# Fitting a nanobody to the loops of RidA

A tryptophan, with its broad indole ring, is the landmark of this site on RidA, an enamine deaminase from Albimonas. Our binder is a 118-residue nanobody. Interface scores from predicted structures underlie every verdict on binding, so structures and outcomes alike are computed rather than measured.

Target sequence: MKRTPVNPLDWSAALPMSQGELIEGASRRLRIAGQGELWEDPDDPAGLGVGCPGDMARQLEAALSNVDAVLSAAGMARRHLVQVRLLTTDMRALLAEADAYAAWIAEAGVAPPLTLIGVAALVHPDLMVMVEAEAEA

Starting nanobody: QVQLVEYGGGSVQAGGYLRLSCVASGSSSIFDYMGWYRQAPGKERELVASISDEGKTYYADSVKGRFTISRDNAKNTVYLQMNSLKPEDTAVYYCAAVDLSSKPRRYWGQGTQVTVSS

Structure prediction before any mutation:
């Protein structure tokens, strides 16, 4: 697989992302559902538990770790990520943790396109962030 | 079996203070997070404050500067000091504890009523 960064605009030069990335010769694709600090909780109305209430840093760390776990289970690695989306109910809290994402993606030596999205709610009221991703090899 | 029991609820006038405590029993280890939620009539339950086992705290915007969360890990107890109480703080306050071991679990107390009259 060949990856070519495509950055024709100036607004993202200091960000840990490419504006676009041309992918050629990929033979496998993994779509990764939104990951969060979640577990099965049959006693919760949504059937879900959230581990780190109020703690954006820990929730983001757990979400990114879960992305790594899904990649590993598919025989892929963090360097195969080609698209990342961070979905949050608290954009100011997420932006205060931007260095955590930057460090995490820099370890893989890649800079896939990234979108940060504020949403009115996530699947559980204590959930502050989810990470959705795609990978190719 | 893990049980959480809240203490310290009651009625006060606006501008007053209360101190809630929640004692956890039936656990052999300290919880990764403990916290307080509240539910006012006709509203959804909301996180008020949380504290990690290392002492990192979070507060809802509506209570910042007025409420202080603390914990005593040796006693498996979490506290909420509520100062400058307002009628909008009237709710049932629930203690919660989170165990992030190999099988994550959240535990809830039965709740304690806090009523703030004008």
């Amino acid at each position: 697989m060949k990856r070519t960064p495509v950055n024709p605009l100036d607004w993202s030069a200091a960000l840990p992302m490419s504006q676009g990335e041309l992918i050629e010769g990929a033979s496998r694709r993994l779509r990764i559902a939104g990951q969060g600090e979640l577990w099965e909780d049959p006693d919760d109305p949504a059937g879900l538990g959230v581990g780190c209430p109020g703690d954006m840093a820990r929730q983001l760390e757990a979400a990114l770790s879960n992305v790594d776990a899904v990649l590993s289970a598919a025989g892929m690695a963090r360097r195969h990520l080609v698209q990342v989306r961070l979905l949050t109910t608290d954009m100011r809290a997420l932006l205060a943790e931007a260095d955590a994402y930057a460090a995490w993606i820099a370890e893989a030596g890649v800079a896939p396109p990234l979108t940060l999205i504020g949403v009115a709610a996530l699947v559980h009221p204590d959930l502050m962030v989810m990470v959705e991703a795609e990978a190719e090899a | 079996q893990v049980q959480l029991v809240e203490y310290g609820g009651g009625s006060v006038q606006a501008g007053g203070y209360l101190r809630l405590s929640c004692v956890a029993s039936g656990s052999s280890s300290i919880f990764d997070y403990m916290g307080w939620y509240r539910q006012a009539p006709g509203k959804e339950r909301e996180l008020v404050a949380s504290i990690s086992d290392e002492g990192k705290t979070y507060y809802a915007d509506s209570v910042k500067g007025r409420f202080t969360i603390s914990r005593d890990n040796a006693k498996n107890t979490v506290y909420l000091q509520m100062n400058s109480l307002k009628p909008e703080d009237t709710a049932v306050y629930y203690c919660a504890a989170v165990d992030l071991s190999s099988k994550p679990r959240r535990y809830w107390g039965q709740g304690t009523q806090v009523t703030v009259s004008s």

Numbering runs sequentially along each chain and follows no antibody scheme. The target presents Trp39 and Asp41, a glycine-rich loop from Gly49 to Asp55, Arg58 on a helix, and Asp126 on another loop. The nanobody meets them with all three CDR loops and with framework residues Tyr37 and Leu47.

Every swap is in the binder. Each mutant is made from, and compared with, the best design so far, which we call the parent.

## 1. E54Y

With E54Y, predicted binding goes down sharply. In the parent, Glu54 of CDR2 forms a salt bridge with the target's Arg58. Tyrosine is bulkier and uncharged, and the mutant has no reliable docked position. Losing the charge pair is a plausible cause. The parent stays.

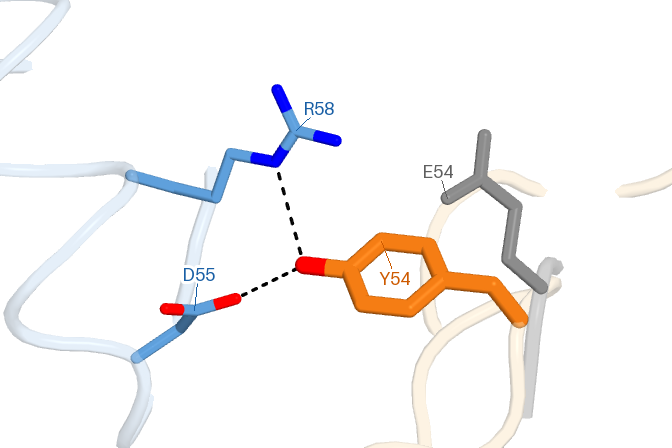
E54Y beside the target's Asp55 and Arg58, with the old side chain gray, the new one orange and target residues blue. Only one of the repeated predictions is pictured each time, with dashes for its possible hydrogen bonds; the text counts only contacts that most of the models share.

## 2. L100W

We make the swap L100W, and the modelled outcome is a steep decline in binding. Leu100 in CDR3 rests against the target's Trp39 and Gly51. With tryptophan here, the complex cannot be placed with confidence, perhaps because a double ring overfills the space. We keep leucine.

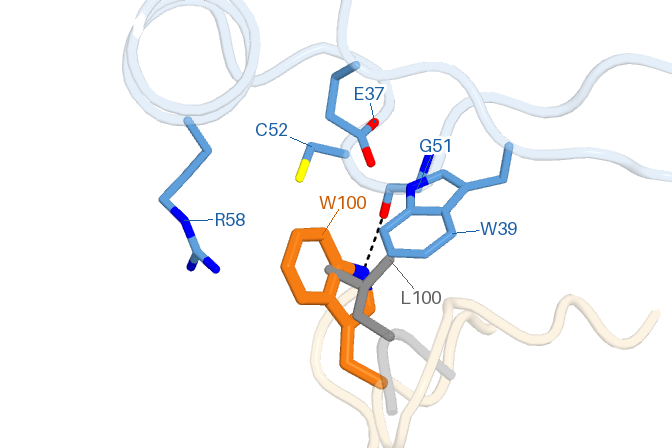
L100W with target residues Trp39, Gly51 and Cys52.

## 3. L100F

L100F is a large regression from the parent in predicted binding. Phenylalanine is smaller than tryptophan, yet it too leaves the binding geometry uncertain. The spot beside the target's Trp39 and Gly51 seems to suit leucine's compact, flexible shape better than a rigid ring, so Leu100 remains.

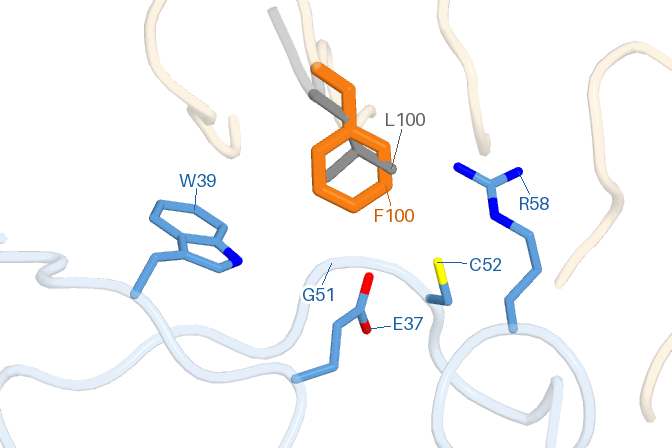
L100F near the target's Trp39 and Gly51.

## 4. P104L

If we introduce P104L, we see much looser predicted binding. Pro104 in CDR3 lies against the target's Trp39, and its backbone hydrogen-bonds to that residue. No dependable complex emerges with leucine, whose branched side chain may sit poorly on this surface. The swap is dropped.

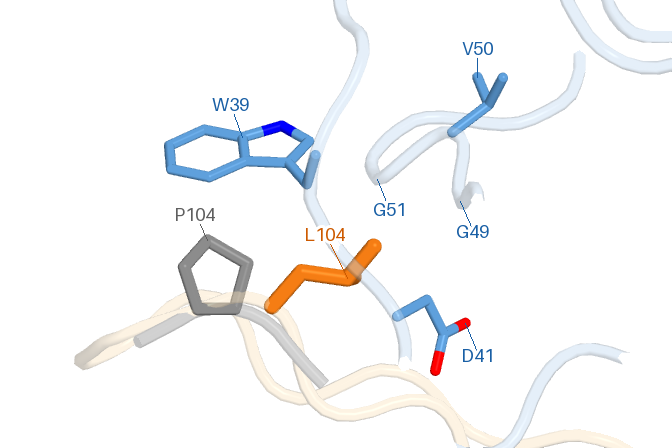
P104L facing target residues Trp39, Asp41 and Gly49 to Gly51.

## 5. Y33L/L100I

With Y33L/L100I, computed binding falls a long way. Tyr33 in CDR1 covers the target's Cys52, Pro53 and Asp55 and hydrogen-bonds to Asp55. Leucine has neither its ring nor its hydroxyl, while isoleucine at binder position 100 moves the branch point toward the backbone. Either swap could explain the unreliable docking, and neither is kept.

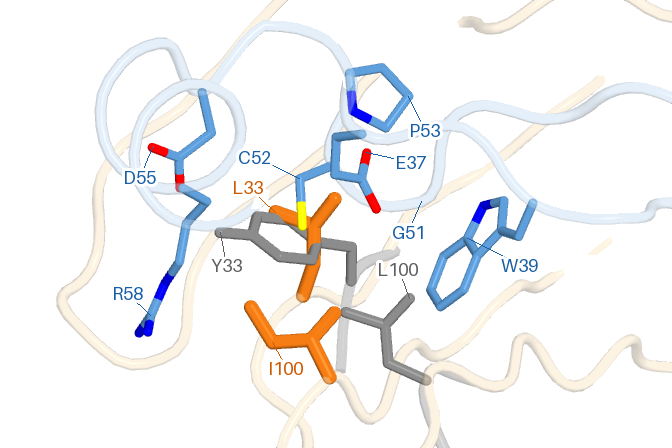
Y33L and L100I among the target's Trp39, Gly51, Cys52, Pro53 and Asp55.

## 6. R105T

The binder now receives R105T, and the predicted result is a decline in binding. Arg105 in CDR3 only grazes the target's Trp39, yet the threonine mutant lacks a well-defined placement. So faint a contact does not explain the loss. The parent stands.

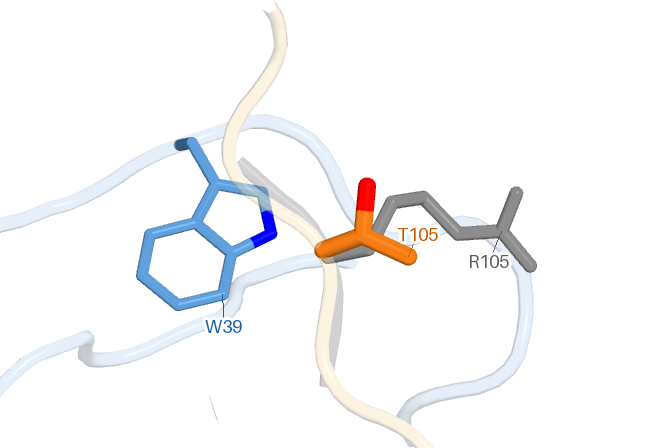
R105T and the target's Trp39.

## 7. I30P/Y58F/V98N

I30P/Y58F/V98N improves on the parent in modelled binding. Position 30 in CDR1 makes no lasting target contact as either residue. In CDR2, Phe58 lies on the target's Gly54 just as tyrosine did.

In CDR3, Val98 only leaned on the target's Gly51, whereas Asn98 hydrogen-bonds to its backbone. Glycine leaves the main chain accessible, which suits a small amide. Meanwhile the binder's Leu100 loses contact with Trp39. This mutant alone cannot divide the credit, and all three swaps enter the new parent.

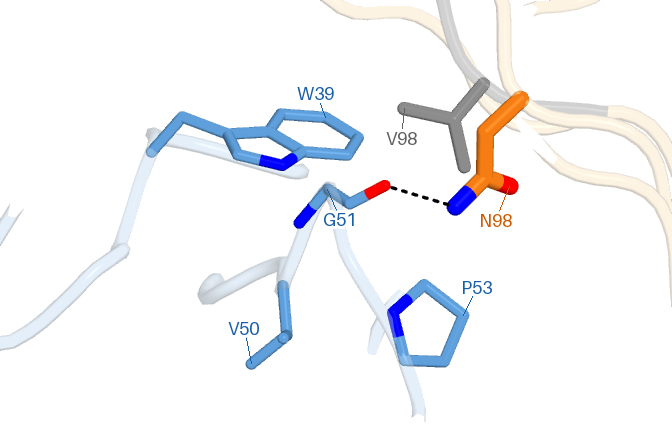
V98N with target residues Trp39, Val50, Gly51 and Pro53.

## 8. R105K

Introduce R105K, and predicted binding holds about steady. Lysine brushes the target's Trp39 as lightly as arginine does. Since threonine fared worse, length or positive charge may matter here, although the contacts do not show how. We stay with Arg105.

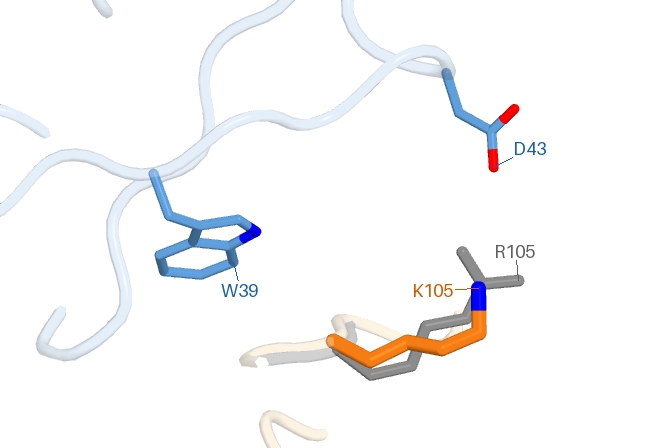
R105K near the target's Trp39 and Asp43.

## 9. N98V

On the swap N98V, computed binding goes down. Valine gives up the hydrogen bond to the backbone of the target's Gly51 and simply rests against it. Elsewhere, packing against the target's Asp55 passes from the binder's Lys56 to Phe58. This reversal isolates one swap from mutant 7 and shows that Asn98 contributes, probably through its hydrogen bonding. We retain it.

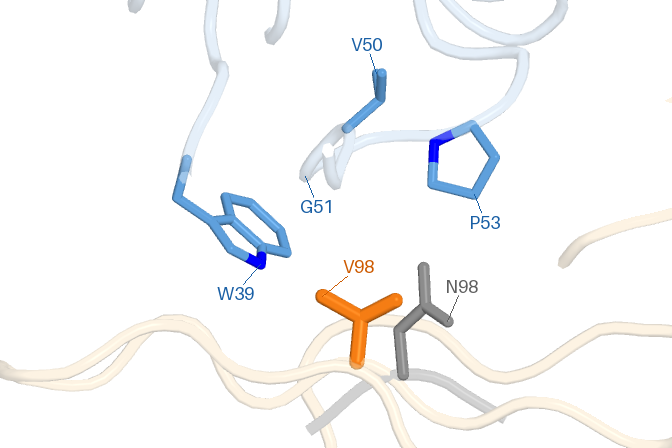
N98V alongside the target's Val50, Gly51 and Pro53.

## 10. P104Y

We change the binder by P104Y, and the expected outcome is an improvement in binding. Proline packed only against the target's Trp39. Tyrosine keeps that contact and extends across Asp41, Gly49, Val50 and Gly51, while the binder's Leu100 regains Trp39.

A flat ring can lie close over glycines, which may be why tyrosine helps where leucine, on an earlier parent, did not. This mutant becomes the parent.

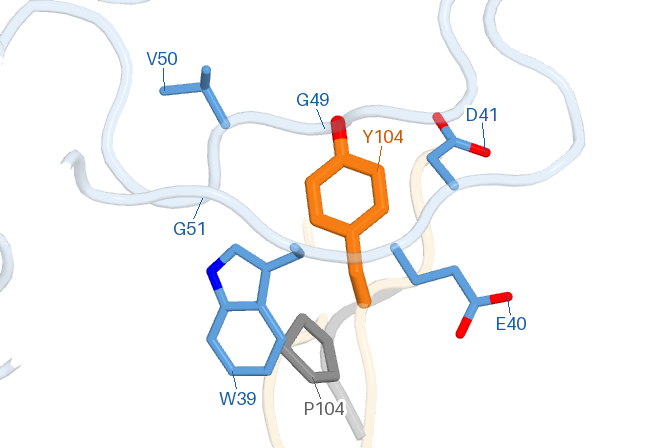
P104Y against target residues Trp39 to Asp41 and Gly49 to Gly51.

## 11. Y33R/N98D/L100S

Y33R/N98D/L100S falls far behind the parent in predicted binding, and no trustworthy complex is found. The binder's Asn98 by now hydrogen-bonds to the backbone of both Val50 and Gly51 on the target, and aspartate lacks its donor group. Arginine replaces the ring over the target's Pro53, and serine removes most of the surface that met Trp39. Any of these could be responsible, and we discard all three.

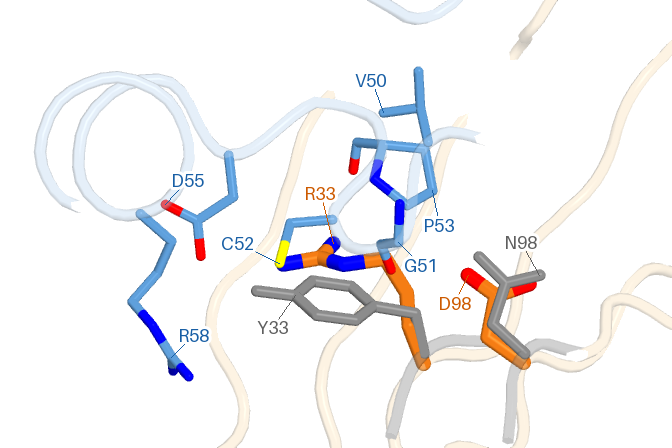
Y33R and N98D, laid onto the earlier design's pose, near the target's Val50 to Pro53 and Asp55.

## 12. F58I

If we introduce F58I, modelled binding becomes much looser. The binder's Phe58 lies over the target's Gly54, whereas the isoleucine mutant cannot be docked reliably. Both side chains are hydrophobic, so shape is the likely difference: a branched chain offers no flat face to the peptide backbone. Phe58 stays.

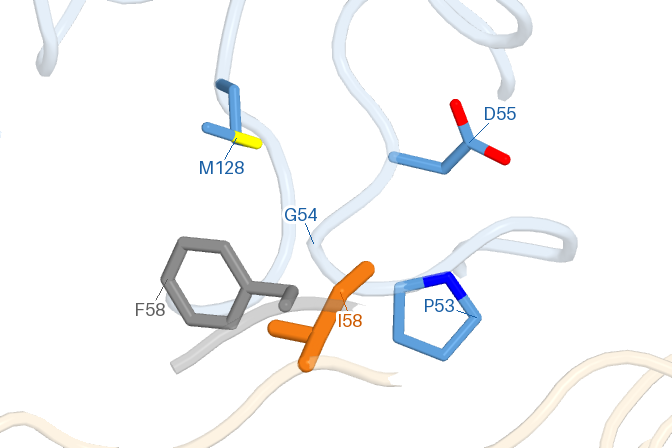
F58I with the target's Pro53, Gly54, Asp55 and Met128.

## 13. F58Y

With F58Y, predicted binding stays essentially put. Tyrosine covers the target's Gly54 as phenylalanine does, suggesting that the ring matters and the hydroxyl is optional. Y58F therefore probably added little to mutant 7. The parent keeps phenylalanine.

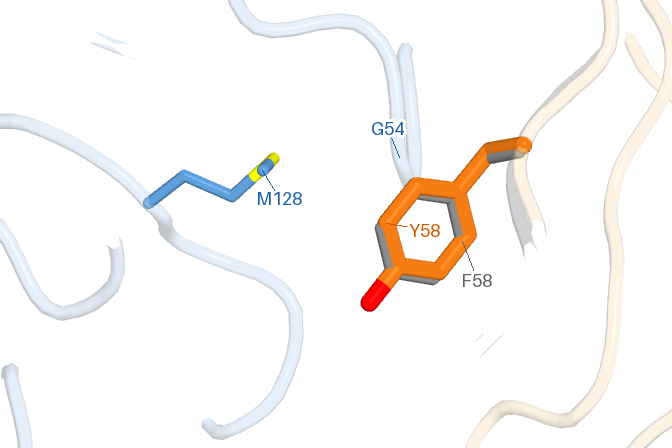
F58Y beside target residues Gly54 and Met128.

## 14. R106E

The swap R106E brings a severe decline in computed binding. Arg106 in CDR3 forms a salt bridge with the target's Asp126. Glutamate loses that bridge and sits close to the target's Asp41, where like charges should repel.

Other contacts shift too. The binder's Asn98 loses its bond to Val50, Leu100 leaves Trp39, and Phe58 replaces Lys56 in packing on Asp55. We keep arginine, which appears well matched to these acidic surroundings.

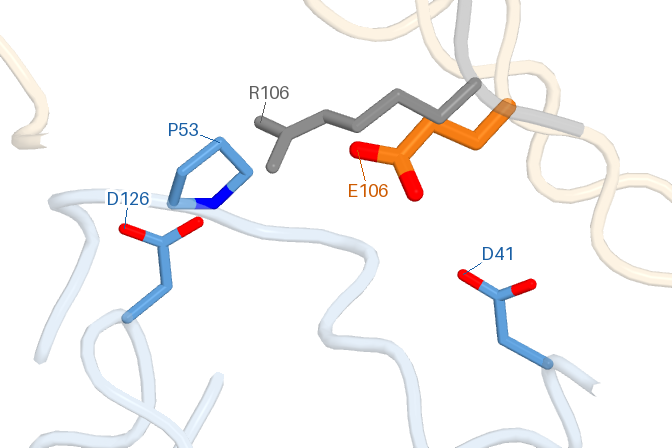
R106E with the target's Asp41, Pro53 and Asp126.

## 15. Y33E/F58Q/Y104R

Y33E/F58Q/Y104R is a major regression in predicted binding. Three binder rings go at once: those covering the target's Pro53, its Gly54 and the patch beside Trp39. Glutamate also brings negative charge to a position that contacted the target's Asp55. The resulting complex is too uncertain to interpret, and we cannot blame any one swap. The parent is unchanged.

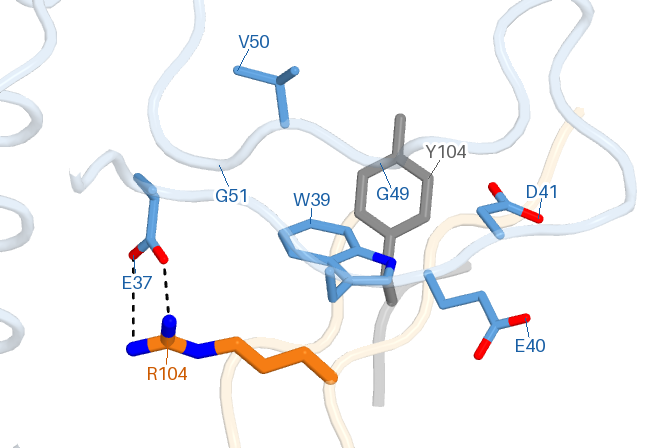
Y104R near target residues Trp39, Asp41 and Gly49 to Gly51.

## 16. Y33R/S50T/Y104H

Introducing Y33R/S50T/Y104H gives far looser modelled binding, with no convincing docked arrangement. Ser50 in CDR2 touches the target's Pro53 and hydrogen-bonds to its backbone, and threonine's extra methyl could crowd that contact. Both binder tyrosines are lost as well, with histidine offering a smaller ring at 104. These effects cannot be separated, and none of the swaps goes forward.

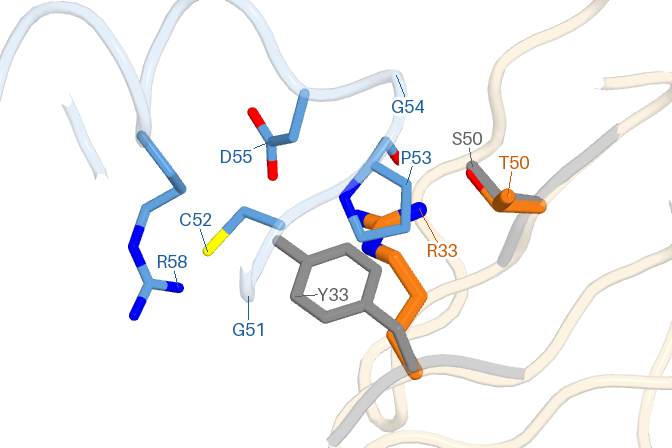
Y33R and S50T, laid onto the earlier design's pose, beside the target's Gly51 to Asp55 and Arg58.

## 17. F58D/R106W

With F58D/R106W, expected binding drops steeply and the binder's placement becomes doubtful. Aspartate removes the ring from the target's Gly54 and puts an acid near Asp55. Tryptophan cannot replace arginine's salt bridge to the target's Asp126. Each position has already proved sensitive alone, so both may contribute. We keep the parent.

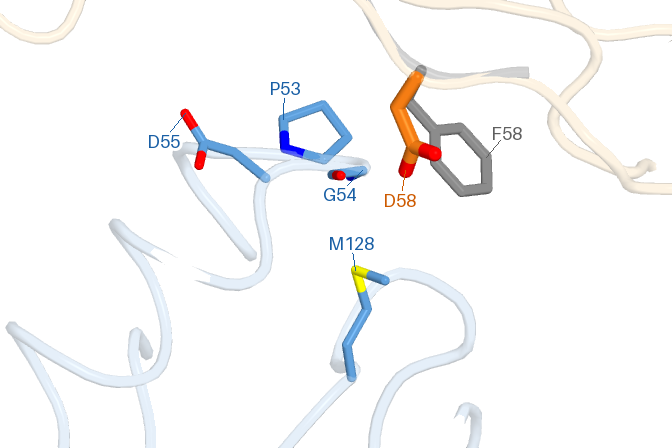
F58D, laid onto the earlier design's pose, with the target's Pro53, Gly54, Asp55 and Met128.

## 18. S28I/S102G

We make the change S28I/S102G, and the predicted outcome is improved binding. Position 28 in CDR1 has no consistent target contact before or after. In CDR3, Ser102 had none either, and Gly102 only skims the target's Trp39. The binder's Phe58 takes over packing against Asp55 from Lys56.

That shift also occurred in weaker mutants, so the contacts do not explain the gain. Glycine might ease the turn in CDR3, but neither swap is tested alone. Both are carried forward.

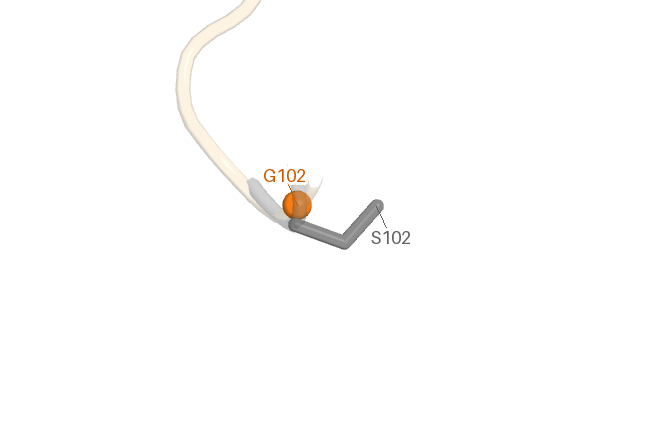
A close-up of S102G, with no target residue near enough to be drawn.

## The resulting design

Mutant 18 is the best overall, carrying S28I/I30P/Y58F/V98N/S102G/P104Y. Its interface is modelled with confidence, and its predicted binding is far better than that of the starting nanobody.

Final nanobody: QVQLVEYGGGSVQAGGYLRLSCVASGSISPFDYMGWYRQAPGKERELVASISDEGKTFYADSVKGRFTISRDNAKNTVYLQMNSLKPEDTAVYYCAANDLSGKYRRYWGQGTQVTVSS

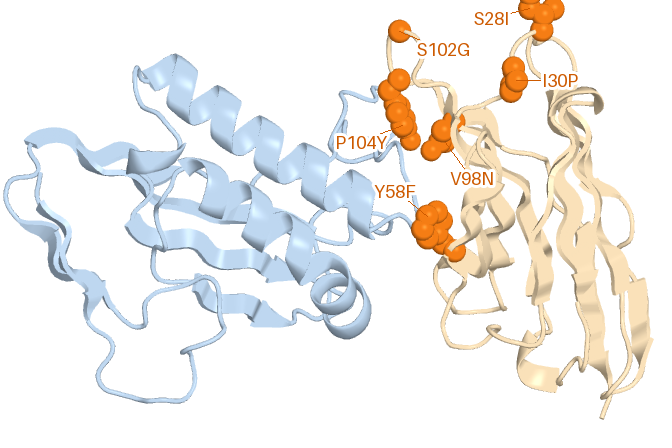
The whole final complex, with the target pale blue, the binder pale orange and side chains that differ from the start as orange spheres.

## What this target wants

The predictions favor flat rings and hydrogen bonds along the target's glycine-rich loop. Binder position 58 takes phenylalanine or tyrosine over Gly54. Tyr104 spreads from Trp39 across Gly49 to Gly51 and, in the final model, hydrogen-bonds to the backbone of Val50. Asn98 bonds to the backbone of Val50 and Gly51, with Leu100 alongside against Trp39 and Gly51. Tyr33 covers Cys52, Pro53 and Asp55, and Ser50 bonds to Pro53, though these two binder residues are only ever changed in combination with others.

The models also favor complementary charge. The binder's Arg106 pairs with Asp126, and Lys56 with Asp55. Glu54 is worth keeping, although its initial bridge to Arg58 is absent from the final contacts. Position 105 accepts arginine or lysine. Framework residues Tyr37 and Leu47, never varied, meet the target's Asp126 and Pro53 respectively.

On the binder, the predictions argue against aromatic bulk at 100, isoleucine at 58, leucine at 104, threonine at 105, tyrosine at 54 and negative charge at 106.